# Side-chain replacements in a minibinder against a YbaB/EbfC family protein

Target sequence: MAAVTGGFLDALSGIQDEVAQVVGRGSGADGHVTVAFSESAGVHELVIGVQAMRLGSERLAEAVTVAVEEARQDLRQKVAALITESMGDVSRLEETIDRVSTKAEEALARSMRNATDLTDRL

Starting binder sequence: NSIAKLKKAAKKVKKLLKVADKIVKIQSPITKDPDKIARYRRLLKQALSGFKKLEKAIKQGDTISAALALIKILITVEKLLDAIDS

Structure prediction before any mutation:
């Protein structure tokens, strides 16, 4: 016995999972500094090559800042493209809200009945 | 217009969250398992926090953040309703 429940929420969870997997990448110092950035982990990969170490602390800090900002913008662009592709049909979003709202109203009605039945038995 | 559509969706979600709050208030005194009550309250708090983020994103015209906040709210409320039915 199998019931198909939350099919529209499976699609929403899929979008949320895809967003969590998106990695934005950036670089500085002519590619000798690279950064990976994700919504779930933030900066989770920073690589500073030997060539970048020659810049000195001030220029190296600037290169890292450039790489991180590029990675952040790359992430935002990729997420924006994913959302646009997935949510281009607002009717699906409104339908999803209506379905969850109906489920919530039904749960409220059950909760009120259960509370009333308990009170009556006491 | 994406912002206008998201504002309309936010109104519907605000109503949904009022229903969810009412359910948790009814369930709290009749649920005997404190771990279940804590889970209900945590999920409701997460949904309400998400709604604050949704409102902020709409004010800023940030349609991407608003859409992500809305998706998270819907998933969170569904988890809450499923937890109550279990």
């Amino acid at each position: 016995m199998a019931a198909v429940t939350g099919g529209f929420l499976d699609a929403l969870s899929g979008i949320q999972d895809e967003v969590a997997q998106v990695v934005g990448r950036g670089s500085g110092a002519d590619g000798h500094v690279t950064v990976a950035f994700s919504e779930s982990a933030g900066v989770h990969e920073l690589v500073i090559g030997v060539q970048a170490m020659r810049l000195g602390s001030e220029r190296l800090a600037e290169a890292v800042t450039v790489a991180v900002e590029e990675a952040r913008q790359d992430l935002r662009q990729k997420v924006a493209a994913l959302i646009t592709e997935s949510m281009g049909d607002v009717s699906r979003l409104e339908e999803t809200i209506d379905r969850v709202s109906t489920k919530a109203e039904e749960a409220l009605a059950r909760s009120m009945r259960n509370a009333t039945d308990l009170t009556d038995r006491l | 217009n994406s912002i206008a559509k998201l504002k309309k969706a936010a109104k519907k979600v605000k109503k949904l969250l009022k229903v969810a709050d009412k359910i948790v208030k009814i369930q709290s005194p009749i649920t005997k398992d404190p771990d279940k009550i804590a889970r209900y309250r945590r999920l409701l708090k997460q949904a309400l926090s998400g709604f604050k983020k949704l409102e902020k994103a709409i004010k800023q015209g940030d349609t991407i953040s608003a859409a992500l906040a809305l998706i998270k709210i819907l998933i969170t409320v569904e988890k809450l309703l499923d937890a109550i039915d279990s």

The target is a YbaB/EbfC family nucleoid-associated protein from Nonomuraea typhae. The site is mostly helical and comprises target residues L9 to V19 and a longer stretch from about R76 to L118. Nonpolar side chains such as L12, I83, I97 and V100 lie among charged ones, including E94, D98 and K103. The 86-residue binder meets this surface with helices 1 and 3.

All structures and binding effects described here are computed from modelled complexes, and none is measured. Each mutant is built on and compared with the reference, the best design so far, which is initially the starting binder. Replacement positions always refer to the binder.

## 1. Positions 9 and 13

The mutant with A to L at position 9 and V to S at position 13 is predicted to bind about as tightly as the reference. On helix 1, the alanine only grazes target I97, whereas leucine lies against L93, E94 and I97. Serine largely gives up valine's contact with target I97, so gain and loss may cancel. Neither replacement is kept.

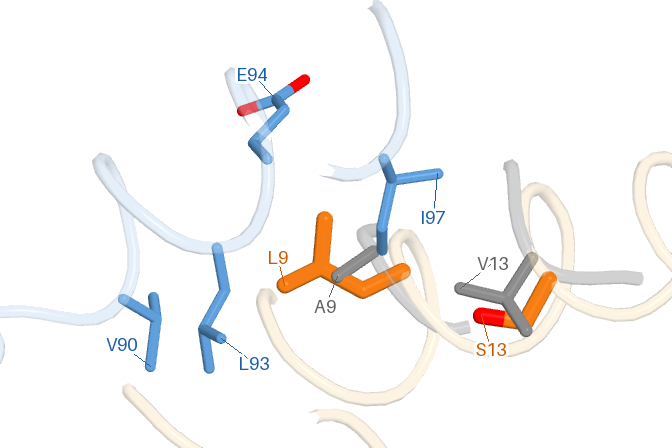
A to L at position 9 and V to S at position 13 near target L93, E94 and I97, with old side chains gray, new ones orange and target residues blue. Dashes in these pictures mark polar contacts in a single prediction; some don't hold up in repeat predictions, and the text doesn't count them.

## 2. Positions 9 and 78

Carrying A to I at position 9 and E to D at position 78, the binder is expected to attach about as firmly as before. Isoleucine reaches target E94 and I97. On helix 3, the shorter aspartate retains the contact with target L9 and the salt bridge to K103, but no longer packs against that lysine. The reference stands.

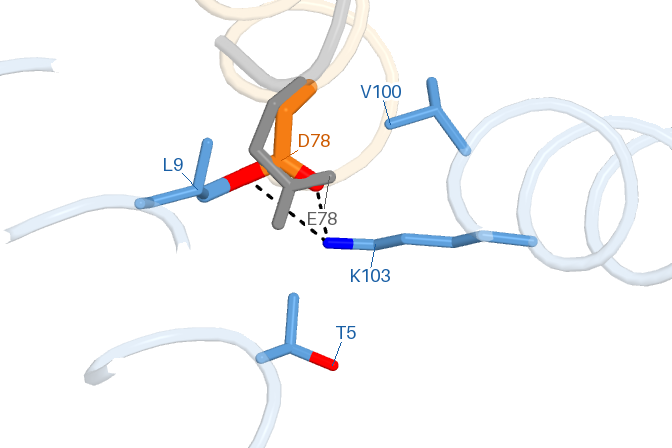
E to D at position 78, with target L9, V100 and K103.

## 3. Positions 72 and 81

With K to Q at position 72 and L to S at position 81 installed, the design is modelled as an equivalent binder and is not retained. Either residue at 72 only brushes target Q16. Further along helix 3, serine keeps leucine's contact with target K103, loses A104 and adds a backbone hydrogen bond to R110, which loses its salt bridge to binder D85. New helix 1 contacts with target M112 and N114 may compensate.

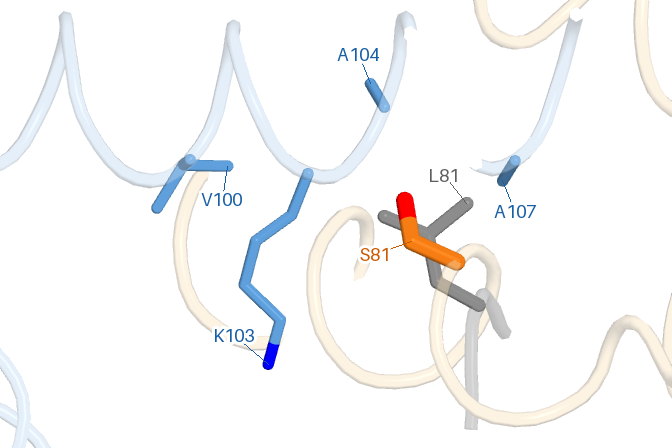
L to S at position 81, with target K103, A104 and A107.

## 4. Positions 5, 16 and 78

Together, K to I at position 5, L to I at position 16 and E to Q at position 78 neither help nor hurt predicted binding. On helix 1, residue 5 still meets target V90, and residue 16 adds target S101 to V100. Glutamine stays against target L9 but loses K103, suggesting that this salt bridge is dispensable. The reference is unchanged.

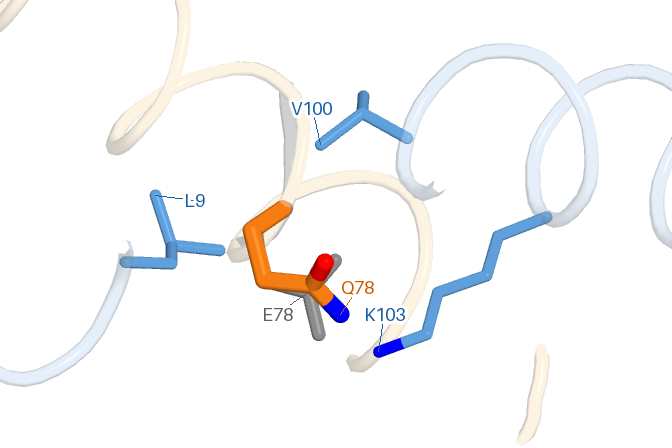
E to Q at position 78, with target L9, V100 and K103.

## 5. Positions 71 and 81

The mutant with I to V at position 71 and L to F at position 81 is predicted to bind less tightly and is discarded. The smaller valine holds target L12 but loses M87. Phenylalanine meets target K103 and A104 as leucine does, while binder V77 parts from target V100. The bulky ring may disturb the seating of helix 3, although the two replacements cannot be separated.

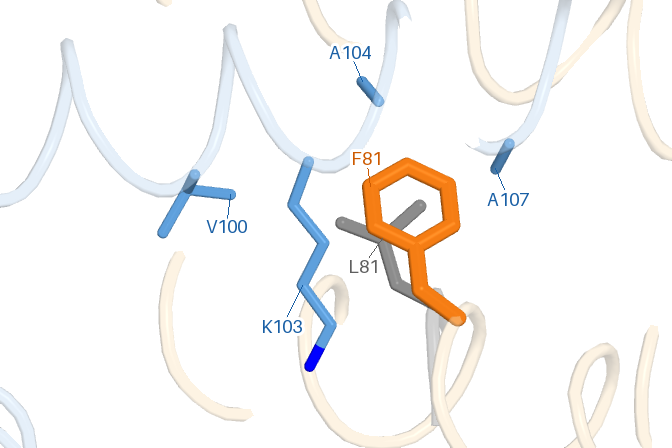
L to F at position 81, with target V100, K103 and A104.

## 6. Positions 13 and 82

Carrying V to A at position 13 and D to E at position 82, the binder is expected to attach with similar firmness. Alanine scarcely reaches target I97, on which valine rests, and glutamate exchanges aspartate's salt bridge to target K103 for a glancing contact with L9. Binder I71 also loses target M87, so that loss alone is unlikely to explain mutant 5. Neither replacement is kept.

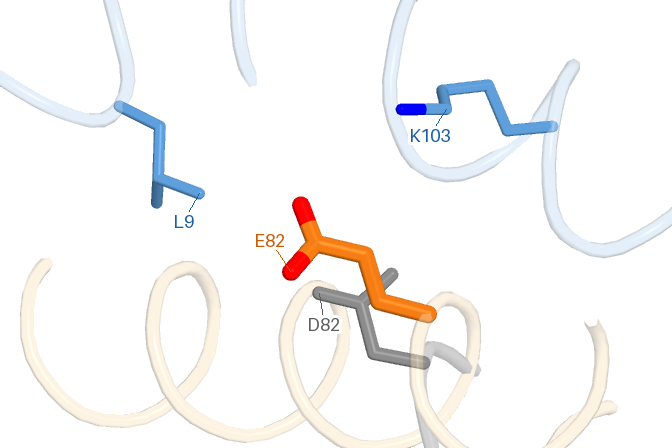
D to E at position 82, with target L9 and K103.

## 7. Positions 74 and 77

With L to W at position 74 and V to E at position 77 installed, the design is modelled as a far inferior binder and is dropped. In the reference, these helix 3 residues cover a nonpolar patch, leucine on target L12 and I97 and valine on V100. The mutant cannot be placed reliably on the target, so its contacts are unknown. Crowding by tryptophan and the cost of burying a carboxylate are both plausible causes.

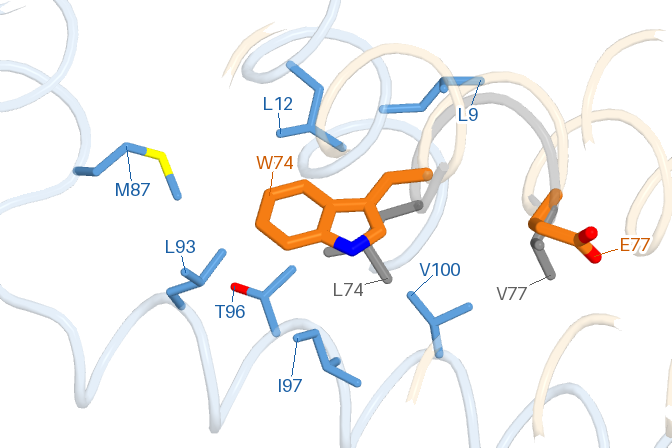
L to W at position 74 and V to E at position 77, with target L12, I97 and V100.

## 8. Positions 27 and 85

Binding is computed for Q to E at position 27 and D to A at position 85, which together make little difference. On helix 1, glutamate preserves glutamine's hydrogen bond to target S111 and also packs against it. Alanine, near the binder's C terminus, cannot form aspartate's salt bridge to target R110, a pairing that may contribute little. The reference stands.

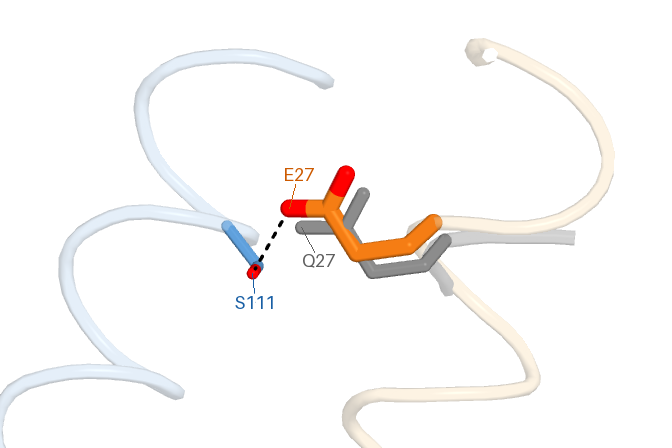
Q to E at position 27, with target S111.

## 9. Positions 5, 67 and 72

The mutant with K to R at position 5, A to I at position 67 and K to S at position 72 is predicted to bind more tightly. Where lysine simply rests on target V90, arginine adds salt bridges to the loop residue D89 and to E94, plus a hydrogen bond to S91. Its broad guanidinium group can serve several oxygen acceptors at once.

On helix 3, isoleucine settles against target I83, which alanine hardly reaches, while residue 72 remains marginal to target Q16. Binder I75 gains target S13, and binder I71 loses target M87. Positions 5 and 67 are the likeliest contributors, though neither is tested alone. All three replacements enter the new reference.

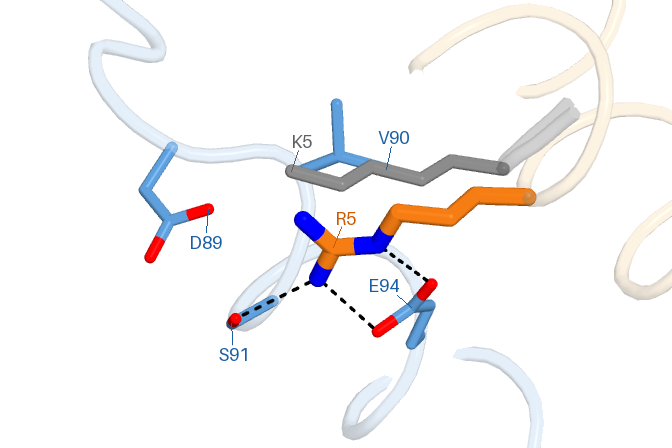
K to R at position 5, with target D89, V90, S91 and E94.

## 10. Positions 23 and 27

Carrying I to M at position 23 and Q to H at position 27, the binder is expected to attach about as firmly as the new reference. Methionine covers target A107 and L108 as isoleucine does, and histidine maintains the hydrogen bond to S111. Both appear to be adequate substitutes on helix 1, although contacts elsewhere with target V100 and L118 lapse. Neither is carried forward.

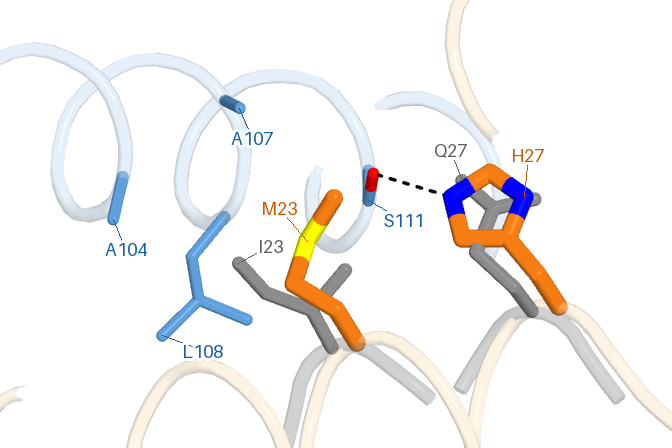
I to M at position 23 and Q to H at position 27, with target A107, L108 and S111.

## 11. Positions 16 and 85

With L to M at position 16 and D to K at position 85 installed, the design is a comparable binder in prediction and is not retained. Flexible methionine extends leucine's contact with target V100 to I97 and S101. Lysine loses the salt bridge to target R110 and finds no lasting partner. As in mutant 8, an acid at position 85 seems unnecessary.

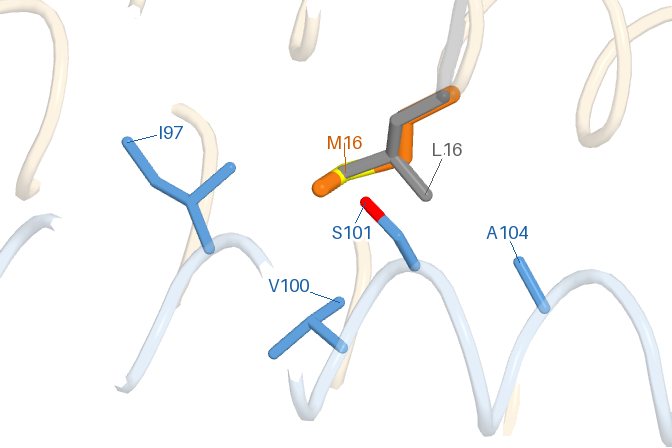
L to M at position 16, with target I97, V100 and S101.

## 12. Positions 5, 62 and 75

In combination, R to K at position 5, D to E at position 62 and I to F at position 75 hurt predicted binding. Lysine keeps target V90 but loses D89, S91 and E94, suggesting that positive charge alone cannot stand in for arginine. Loop residue 62 retains its salt bridge to target R76. Phenylalanine only skims target L9, S13 and Q16, whereas isoleucine fits against L12, S13 and Q16. Either loss could outweigh the packing gained elsewhere with target V79, M87 and A115. The reference stands.

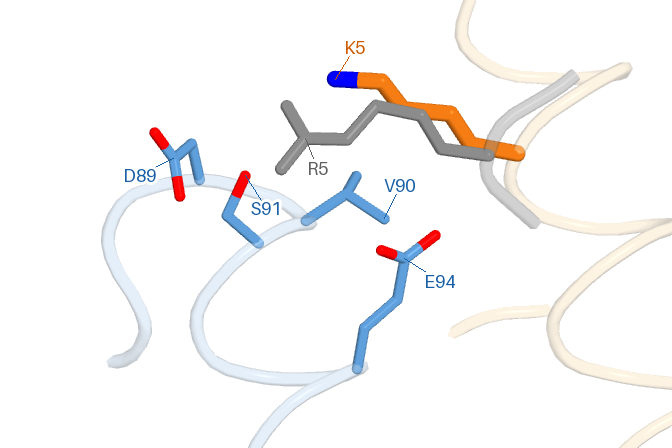
R to K at position 5, with target D89, V90, S91 and E94.

## 13. Positions 5, 62 and 72

The mutant with R to L at position 5, D to Y at position 62 and S to T at position 72 is predicted to bind less tightly and is discarded. Leucine retains only target V90, and tyrosine forfeits the salt bridge to target R76. Threonine turns serine's marginal contact with target Q16 into a hydrogen bond. Loss of arginine's polar network is shared with mutant 12 and is a plausible common cause.

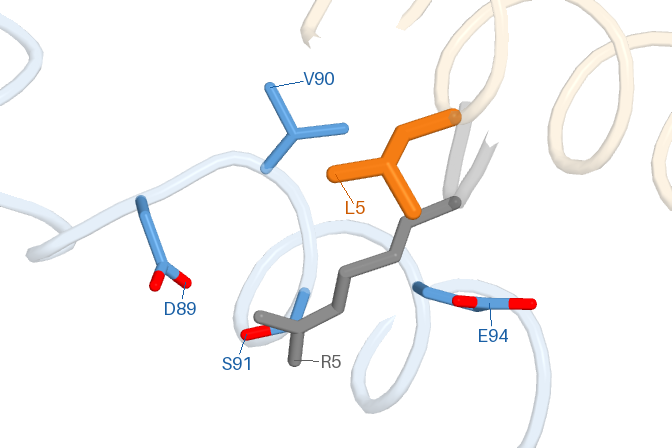
R to L at position 5, with target D89, V90, S91 and E94.

## 14. Positions 68, 74 and 75

Carrying L to H at position 68, L to Y at position 74 and I to M at position 75, the binder is expected to attach far less firmly. The more polar histidine abandons leucine's contacts with target V19 and I83. Tyrosine keeps target I97 and V100 but loses T96, and methionine keeps target L12 and S13 but loses Q16. Binder V77 also leaves target V100. Taken with mutant 7, this suggests that the middle of helix 3 tolerates aromatic or polar groups poorly, though no single replacement is isolated. None is kept.

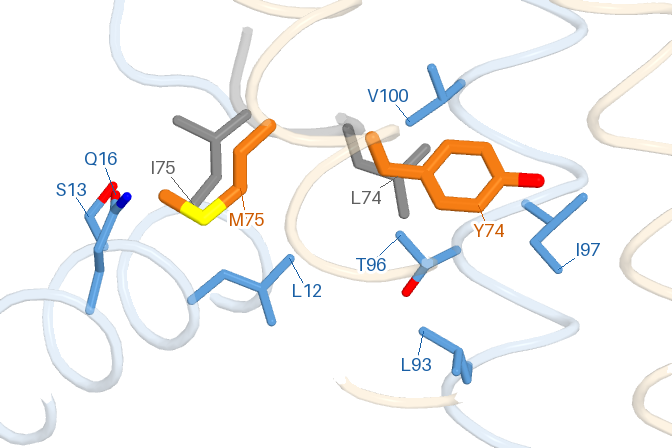
L to Y at position 74 and I to M at position 75, with target L12, S13, Q16, T96, I97 and V100.

## 15. Positions 72 and 80

With S to H at position 72 and L to A at position 80 installed, the design is modelled as an equivalent binder. Histidine, like serine, only grazes target Q16, and neither residue at 80 engages the target consistently. Both helix 3 positions appear peripheral, and the reference is unchanged.

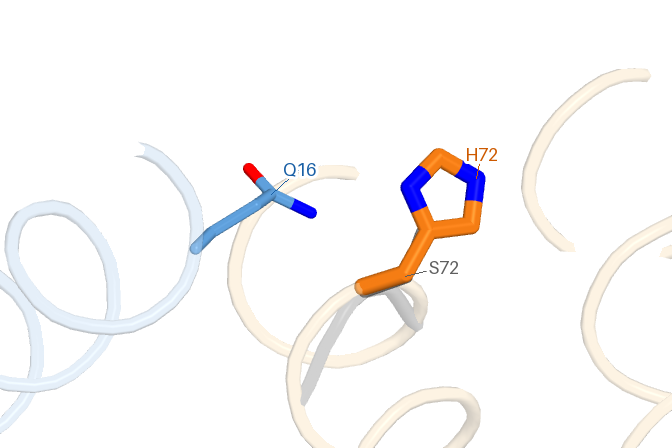
S to H at position 72, with target Q16.

## 16. Positions 64 and 78

Binding is computed for I to T at position 64 and E to N at position 78, which together improve it. At the start of helix 3, threonine retains isoleucine's contacts with target A80 and I83 and adds V79. Asparagine stays against target L9 and takes a hydrogen bond to K103 in place of glutamate's salt bridge and packing. Binder I23 also regains target A104. The smaller side chains may let the helices seat better, but these modest contact changes do not settle the cause. Both replacements enter the reference.

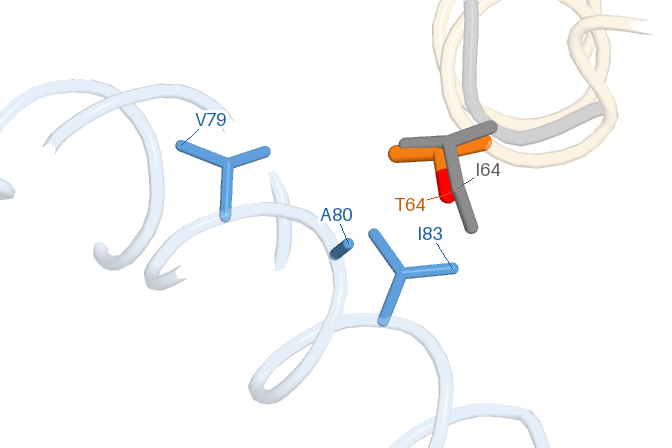
I to T at position 64, with target V79, A80 and I83.

## 17. Positions 12 and 48

The mutant with K to R at position 12 and L to Q at position 48 is predicted to bind about as tightly as the reference. Arginine reproduces lysine's packing against target I97 and salt bridge to D98, finding no extra partners as it does at position 5. Residue 48, on helix 2, has no persistent target contact in either form. Neither replacement is kept.

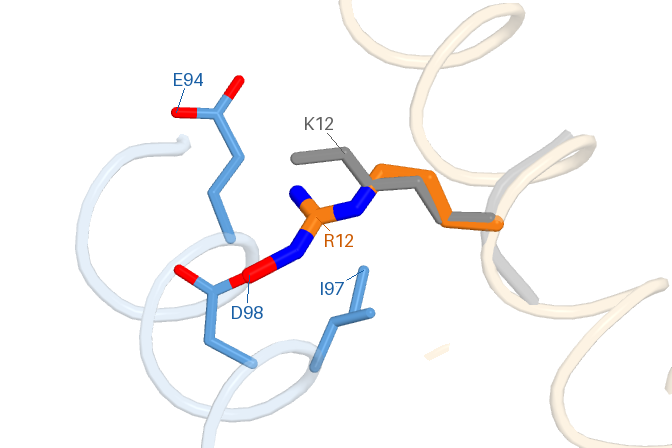
K to R at position 12, with target E94, I97 and D98.

## Resulting design and target preferences

Mutant 16 is the best design overall, with a confidently modelled interface and tighter predicted binding than the starting binder. It carries R5, T64, I67, S72 and N78.

Final sequence: NSIARLKKAAKKVKKLLKVADKIVKIQSPITKDPDKIARYRRLLKQALSGFKKLEKAIKQGDTTSAILALISILITVNKLLDAIDS

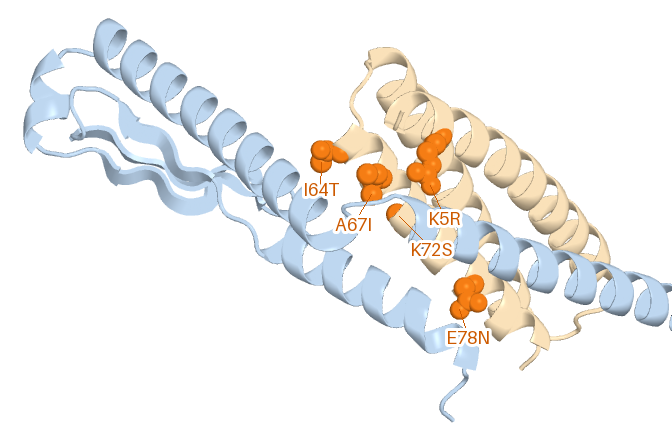
The whole final complex, with the target pale blue, the binder pale orange and side chains that differ from the start as orange spheres.

The predictions favor an aliphatic face on helix 3, where binder I67, L68, L70, I71, L74, I75 and V77 cover target L12, V19, I83, L93, I97 and V100. On helix 1, binder L16, V19 and I23 continue this packing toward target L108. Around that core, they favor arginine at position 5 to reach target D89, S91 and E94, and threonine at 64 together with asparagine at 78. Each of these preferences is inferred from combined replacements.

Position 27 accepts several hydrogen-bonding side chains, position 72 appears permissive, and the salt bridges from positions 78, 82 and 85 each seem dispensable. The predictions argue against giving up arginine at 5 or placing phenylalanine at 75 or 81. Most strongly, they disfavor an aromatic residue at 74 combined with a polar or charged one at 68 or 77.